# Tuning an antibody Fv against a Chromatiaceae sulfurtransferase

A glutamate marks this site on the target, a sulfurtransferase from Chromatiaceae. It sits where a helix gives way to a loop, among aromatic, aliphatic and basic neighbours. Every structure and binding outcome below came from prediction, and none was measured.

Target sequence: MFTTTTELAGRTLEFNKAGYLVSFDDWDREIAQALASQEGLALTERHWKVIEFLRAYYRIHEIPPSPRVIIQAIGQELSVYGPYTRKHLEALFLNGGCKQACRIAGLPRAYCQFC

Starting Fv: VH: EVQLVQSGAEVKKPGSSVKVSCKASGGSISNYGISWVRQAPGQGLEWMGAIIPKFGYINYAQKFQGRVTITADESTSTAYMELSSLRSEDTAVYYCARQPDEHFEVRYWGQGTLVTVSS VL: NFMLTQPHSVSESPGKTVTISCTRSSGSIEPFYVQWYQQRPGSAPTTVIYEDVKRPSGVPDRFSGSIDSSSNSASLTISGLKTEDEADYYCQSFDQKSESKVFGGGTKLTVL

Backbone model:
Amino acid sequence: MFTTTTELAGRTLEFNKAGYLVSFDDWDREIAQALASQEGLALTERHWKVIEFLRAYYRIHEIPPSPRVIIQAIGQELSVYGPYTRKHLEALFLNGGCKQACRIAGLPRAYCQFC
Amino acid sequence: EVQLVQSGAEVKKPGSSVKVSCKASGGSISNYGISWVRQAPGQGLEWMGAIIPKFGYINYAQKFQGRVTITADESTSTAYMELSSLRSEDTAVYYCARQPDEHFEVRYWGQGTLVTVSS
Amino acid sequence: NFMLTQPHSVSESPGKTVTISCTRSSGSIEPFYVQWYQQRPGSAPTTVIYEDVKRPSGVPDRFSGSIDSSSNSASLTISGLKTEDEADYYCQSFDQKSESKVFGGGTKLTVL
Repeated sequence: MFTTTTELAGRTLEFNKAGYLVSFDDWDREIAQALASQEGLALTERHWKVIEFLRAYYRIHEIPPSPRVIIQAIGQELSVYGPYTRKHLEALFLNGGCKQACRIAGLPRAYCQFC
Repeated sequence: EVQLVQSGAEVKKPGSSVKVSCKASGGSISNYGISWVRQAPGQGLEWMGAIIPKFGYINYAQKFQGRVTITADESTSTAYMELSSLRSEDTAVYYCARQPDEHFEVRYWGQGTLVTVSS
Repeated sequence: NFMLTQPHSVSESPGKTVTISCTRSSGSIEPFYVQWYQQRPGSAPTTVIYEDVKRPSGVPDRFSGSIDSSSNSASLTISGLKTEDEADYYCQSFDQKSESKVFGGGTKLTVL
């Protein structure tokens, strides 16, 4: 019900009370970088891989994937020193884990209990 | 505008396999999932599985696990569905479908491919 | 795994209103969006409702969707029925455990 309008990367955007972008299509990489910067996070290639998968998965199912699904789909591409785990994924998004990832990925509907 | 064009109708014997193609024009299939749905004569829609090619994400409905293989060739923007160990109850129209780029309001559907399994 | 149960058929006269139900057998219907598809004979399905209640561009406002959490069901309502509304209608939702789309059994709408 309540939304907040925020100027970000030179654009006016609408966010819900939990900090999720209301319109899925208003997102781009500049918005993602601005959101990450507000939380003190520098986005690496691993971050971008997760963000892009979150958006592709949401496009099909309209719900965020669980950590298990993320690891099954892209865990091999994220790993450098052995199997990628849930702890490694949580370490990428230190300020809230999958909730932070979903916000930065611009997912408009977060069933956070399903992350 | 995205258009999905499927391969032509096929007649198959029980125990054989069929591979149906679904070529997307006017858009990439890399980031956009391709779903496969079938419909037996006089019956309802049945989801078979989906693929997101860029990420190697593949998921199959439990009913078809072990018999269905879904693949994609990003260079030709073509998805494939192969169903093996065909039985007469696999006679159906097979559809591919792709999600829209912006809103979820429009599903792009292929024209359908009739597969008939008969002795 | 859950099922979506629809009536096999419904019929009504032109100008009247029909409601097609879609009941989820287990787990709550509310967290997972329901889509409605219209399918005419010999054609691929088309979307008439997405995200529970939304209409795609070009779908008339006499088509509406709703969710009733108490009966664990979705409904498609078509008012001002026209003969061109005669088709099969399918609801669809998402099963998170299996990551699968689940279709209802379909409802044949006859406009008499």

HC and LC denote the antibody's heavy and light chains, numbered sequentially along each chain. Each mutant was built on and compared with the reference, meaning the best design up to that point.

## HC I52->V

HC I52, in CDR-H2, rested against the helical target residues A56 and I60. Trimming it to valine was predicted to weaken binding greatly.

The mutant could not be placed reliably on the target, so its contacts were unknown. Valine keeps the branching and hydrophobicity of isoleucine but is one carbon smaller. That extra reach probably mattered opposite a residue as short as alanine.

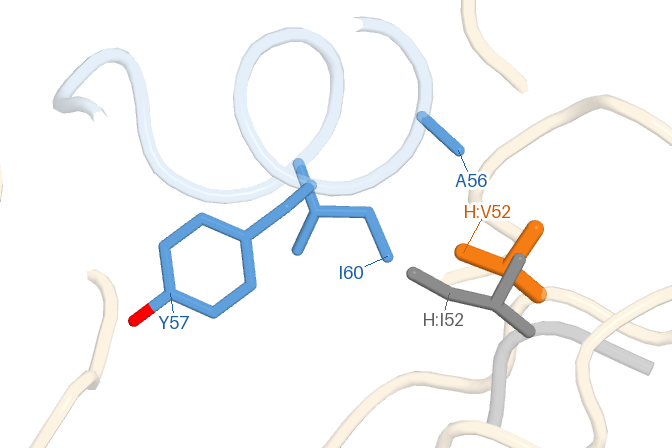
HC I52->V beside target A56, Y57 and I60, with the old side chain in gray, the new one in orange and target residues in blue. The close-ups each come from a single predicted structure, whose polar contacts are dashed; the text goes by what most predictions agree on, which may be fewer bonds.

## HC Q99->R

In CDR-H3, HC Q99 lay against target R59 and I60. The arginine mutant was predicted to bind more tightly and became the reference.

Arginine packed against target R59 and E62, hydrogen-bonded to the R59 backbone and formed a salt bridge with E62. Nearby, LC E51 no longer sat close to the like charge of target E62, and it gained a hydrogen bond to target Y58. A long cation likely suited a spot where two acids had faced each other.

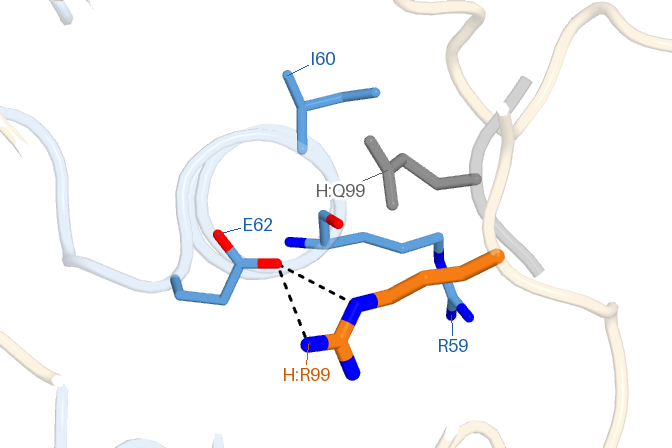
HC Q99->R with target R59, I60 and E62.

## HC F104->Y

Further along CDR-H3, HC F104 touched target R59 and made a backbone hydrogen bond to target D25. Adding a hydroxyl left predicted binding about the same, and phenylalanine stayed.

Tyrosine kept the backbone bond but leaned on target F24 and Y58 instead. The two rings seemingly offered packing of similar value.

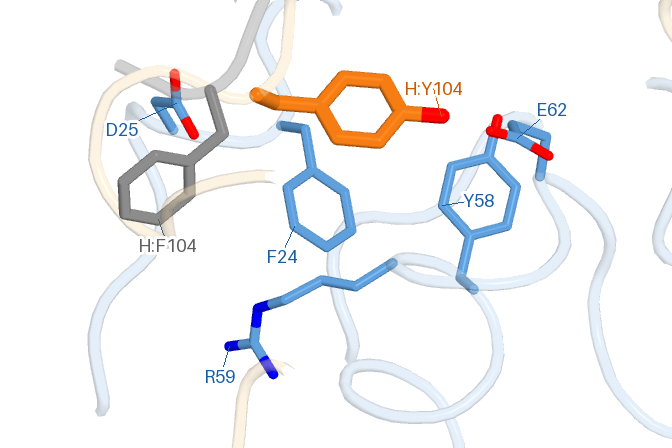
HC F104->Y among target F24, D25, Y58, R59 and E62.

## HC R99->K

HC R99 held target E62 through a salt bridge and target R59 through packing and a hydrogen bond to its backbone. With lysine, binding was predicted to be essentially unchanged, so the reference kept arginine.

Lysine preserved the packing and the salt bridge but lacked the hydrogen bond. This suggested that a positive charge on a long side chain mattered more than the particular geometry of arginine.

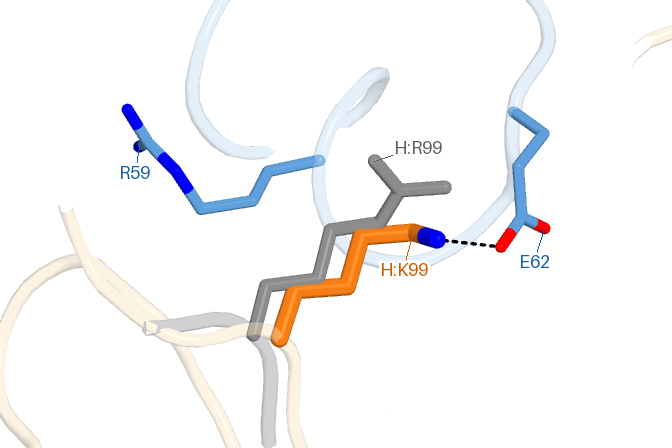
HC R99->K next to target R59 and E62.

## HC Y57->L

HC Y57, in CDR-H2, nestled against target F53, Y57 and H61, and also hydrogen-bonded to that histidine. The leucine mutant was predicted to bind far more weakly.

No dependable model of the complex emerged. Leucine is hydrophobic but has neither a flat ring nor a hydroxyl, and either loss could have hurt against this cluster of aromatic side chains.

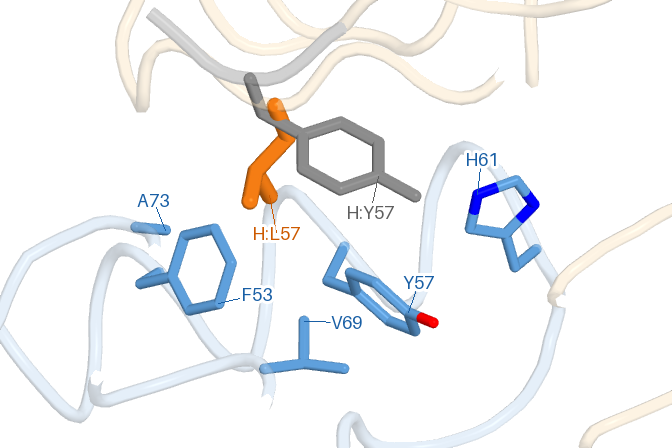
HC Y57->L, laid onto the earlier design's pose, with target F53, Y57, H61, V69 and A73.

## HC F55->L

In the same loop, HC F55 covered target E52, F53, A56 and I74. Leucine here was predicted to weaken binding sharply.

The mutant's position on the target was too uncertain to read contacts from. Phenylalanine had spanned residues far apart in the target sequence, and the smaller, branched leucine presumably could not cover the same surface.

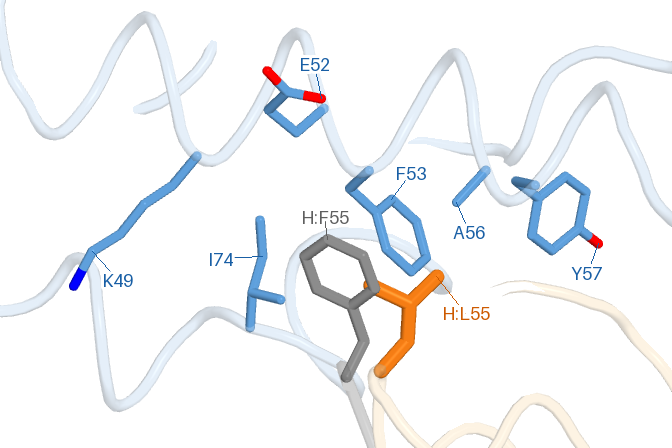
HC F55->L amid target K49, E52, F53, A56, Y57 and I74.

## LC K101->A

LC K101, in CDR-L3, formed a salt bridge with target E62 and a hydrogen bond to the backbone of target I60. Cutting it back to alanine was predicted to weaken binding.

Alanine made no lasting contact. HC R107 also lost its salt bridge to target E62, and LC E51 its hydrogen bond to target Y58. HC F104 and LC Q35 picked up interactions with E62, but these neutral partners apparently could not replace the charged ones.

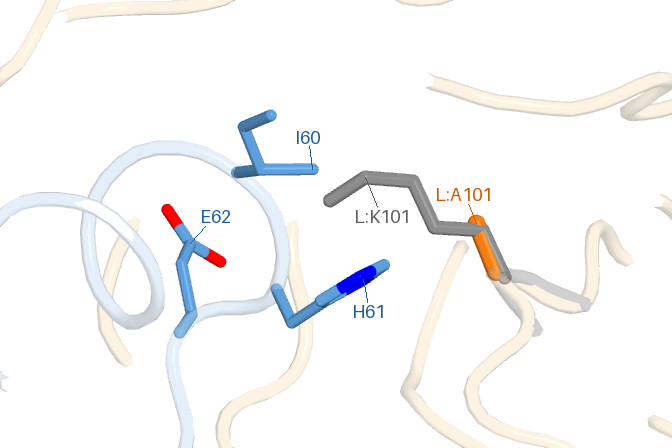
LC K101->A beside target I60, H61 and E62.

## HC Y57->D

This mutation replaced the CDR-H2 tyrosine that lay against target F53, Y57 and H61. With aspartate, the Fv was predicted to bind much more weakly.

There was no trustworthy bound arrangement to inspect. A short carboxylate is costly to bury among aromatic rings, but neutral leucine had also fared badly. Losing the tyrosine's own contacts was therefore the simplest explanation for both.

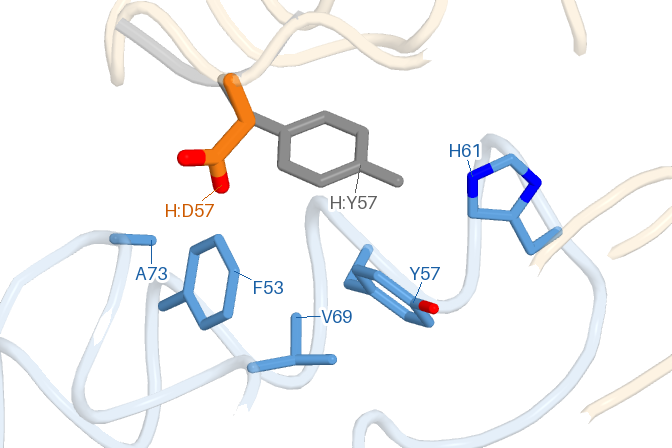
HC Y57->D, overlaid on the earlier design's pose, near target F53, Y57, H61, V69 and A73.

## LC F94->Q

LC F94, in CDR-L3, contacted target H61 and I63. Glutamine made little difference to predicted binding and was not carried forward.

It still touched target I63, though no longer H61. Meanwhile LC Q96 reached I63 as well, and HC W47 met target I60. Those additions may have offset the missing ring.

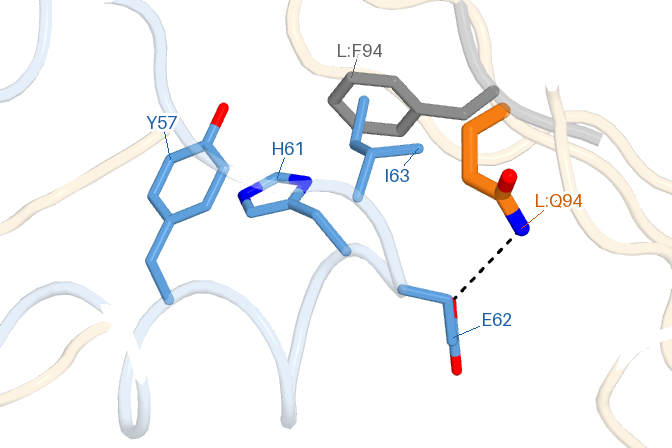
LC F94->Q with target Y57, H61, E62 and I63.

## HC R99->E

HC R99 bridged the backbone of target R59 and the carboxylate of target E62. Reversing its charge was predicted to weaken binding severely.

The prediction did not settle on a convincing complex. Glutamate would probably have repelled target E62, which fitted the whole series here: arginine and lysine ranked highest, neutral glutamine lower and the acid lowest.

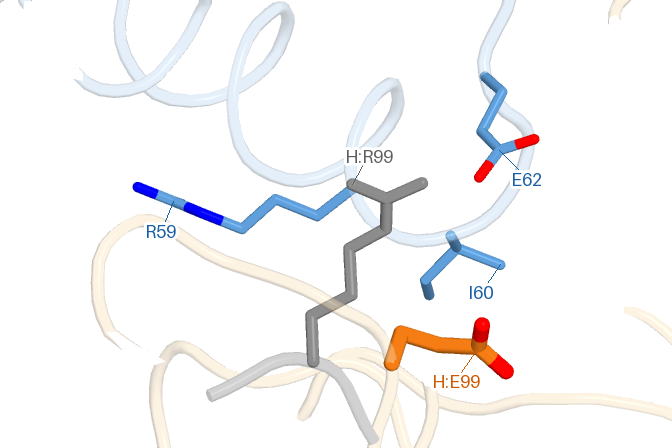
HC R99->E alongside target R59, I60 and E62.

## LC I29->T

LC I29, in CDR-L1, had no persistent contact with the target. Threonine was predicted to strengthen binding, and this mutant, still carrying HC R99, became the reference.

Threonine did not engage the target either, but contacts changed elsewhere. LC Y33 gained packing against target E62 and I63, LC F32 let go of I63, and HC S35 met target I60. A shift in the loop may have reseated the Fv, although the contacts gave no direct explanation.

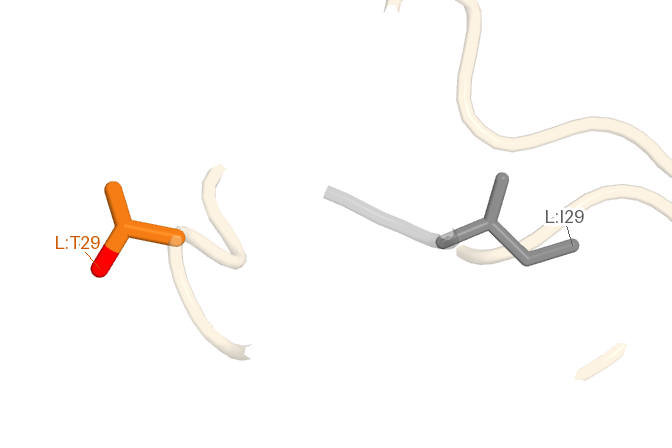
LC I29->T, with the old binder laid onto the new pose and no target residue close enough to draw.

## LC K101->D

In the new reference, LC K101 still paired with target E62 and bonded to the backbone of target I60. The aspartate mutant was predicted to bind more weakly.

Aspartate found a hydrogen bond to target H61, but both lysine interactions were gone. As with alanine, HC R107 lost its salt bridge to target E62. HC S35 also left target I60, and HC Y57 stopped packing against H61. Since neutral and acidic replacements both suffered, the missing lysine was the likely common cause.

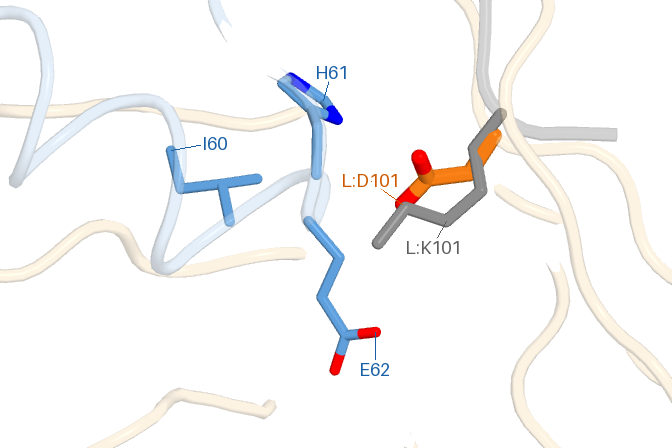
LC K101->D near target I60, H61 and E62.

## HC Y57->L on the LC T29 background

HC Y57 had retained its packing against target F53, Y57 and H61, along with its hydrogen bond to H61. Leucine was again predicted to weaken binding greatly.

This time the contacts could be read. Leucine reached target F53 and Y57 but lost H61 entirely. Elsewhere, the backbone bond from HC P100 to target R59 disappeared, as did packing of LC Y33 on target E62 and LC E51 on target P108. Tyrosine's hold on the histidine may thus have helped position both chains.

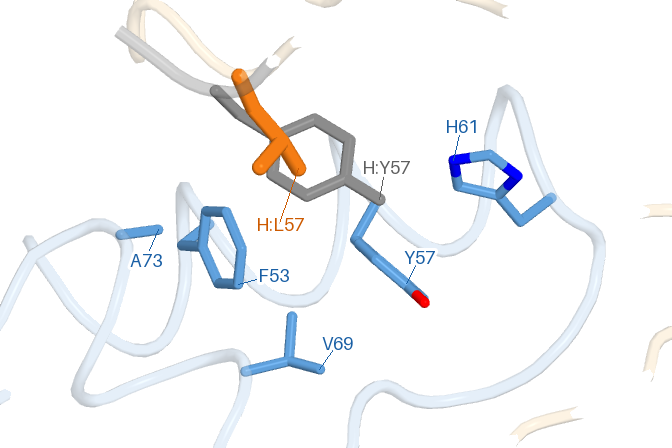
HC Y57->L with target F53, Y57, H61, V69 and A73.

## LC Y33->I

LC Y33, in CDR-L1, lay against target E62, I63 and Y111 and hydrogen-bonded to the E62 backbone. The isoleucine mutant was predicted to bind about as tightly as the reference, which stayed in place.

Isoleucine kept the contacts with target I63 and Y111 and gave up those with E62. Hydrophobic coverage of these loop residues appeared to be enough.

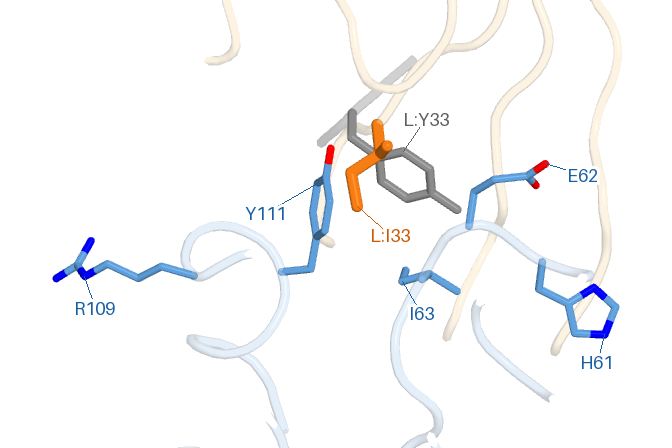
LC Y33->I among target H61, E62, I63, R109 and Y111.

## HC D101->S

HC D101, in CDR-H3, only grazed target D25 and R59. Predicted binding held steady with serine, and the mutation was not kept.

Serine just brushed target D25, but its neighbours rearranged. HC R99 swapped its salt bridge from target E62 to D25 and touched target F24. HC P100 and F104 lost their backbone hydrogen bonds, while HC N31 gained one to target R59. The changes seemingly balanced, suggesting that the arginine could use either acid.

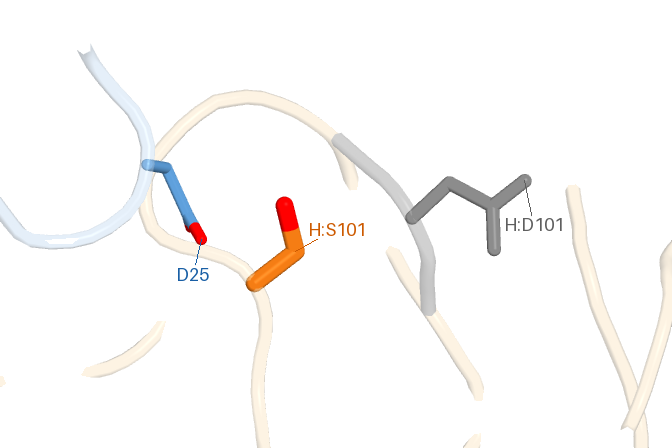
HC D101->S near target D25, with the old binder laid onto the new pose.

## HC G33->E

HC G33, in CDR-H1, made only glancing contact with target I60. Installing glutamate was predicted to weaken binding drastically.

No reliable binding geometry was obtained. Target I60 was already surrounded by HC S35, A50 and I52, so a large charged side chain probably lacked both room and a partner. This one substitution could not separate size from charge or from a backbone preference for glycine.

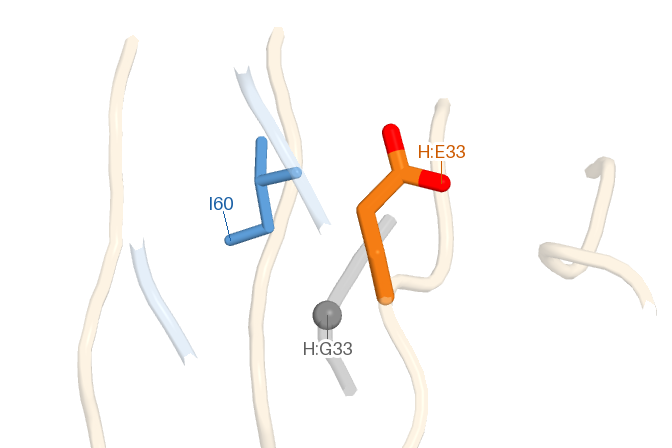
HC G33->E beside target I60.

## LC Q35->Y

LC Q35, in CDR-L1, sat against target E62. The tyrosine mutant was predicted to bind more weakly, so glutamine remained.

Tyrosine still touched E62, but HC A50 lost contact with target I60, and LC E51 with target P108. The bulkier ring may have nudged the target away from both chains.

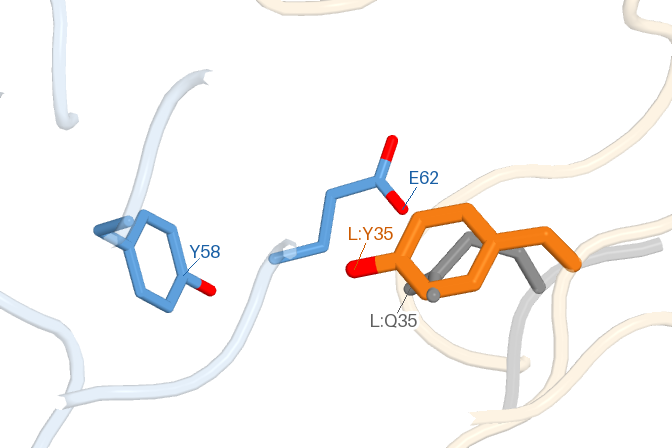
LC Q35->Y with target Y58 and E62.

## The final design: HC Q99->R + LC I29->T

The best design overall carried HC Q99->R + LC I29->T and was predicted to bind far more tightly than the starting Fv. Its interface was modelled with confidence.

Final Fv: VH: EVQLVQSGAEVKKPGSSVKVSCKASGGSISNYGISWVRQAPGQGLEWMGAIIPKFGYINYAQKFQGRVTITADESTSTAYMELSSLRSEDTAVYYCARRPDEHFEVRYWGQGTLVTVSS VL: NFMLTQPHSVSESPGKTVTISCTRSSGSTEPFYVQWYQQRPGSAPTTVIYEDVKRPSGVPDRFSGSIDSSSNSASLTISGLKTEDEADYYCQSFDQKSESKVFGGGTKLTVL

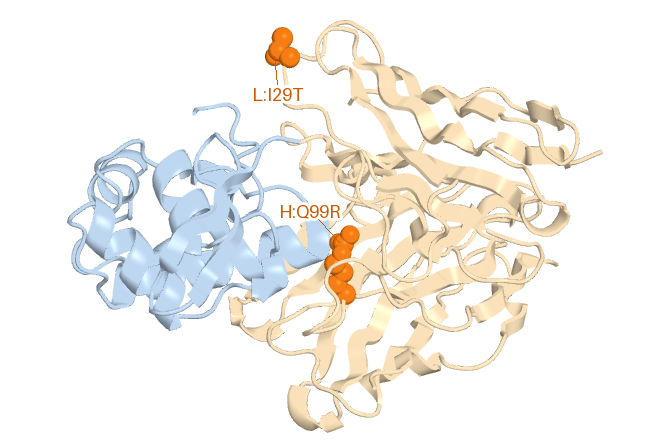
The whole final complex, with the target in pale blue, the binder in pale orange and the side chains that differ from the start as orange spheres.

## What this target wants from a binder

The predictions favored close hydrophobic packing from CDR-H2 on the target's helical face. That meant isoleucine at HC 52 against target A56 and I60, phenylalanine at HC 55 over target F53 and I74, and tyrosine at HC 57 reaching target H61. Around target E62 they favored positive charge, with arginine or lysine at HC 99 and lysine at LC 101, supported by HC R107.

Away from direct contact, threonine was preferred to isoleucine at LC 29. HC 101, HC 104, LC 33 and LC 94 each tolerated the one replacement tried, so touching the target did not always make a side chain essential.

The changes to avoid, by these predictions, were shrinking the hydrophobic CDR-H2 residues, removing or reversing the positive charges near target E62, and crowding the interface with glutamate at HC 33 or tyrosine at LC 35.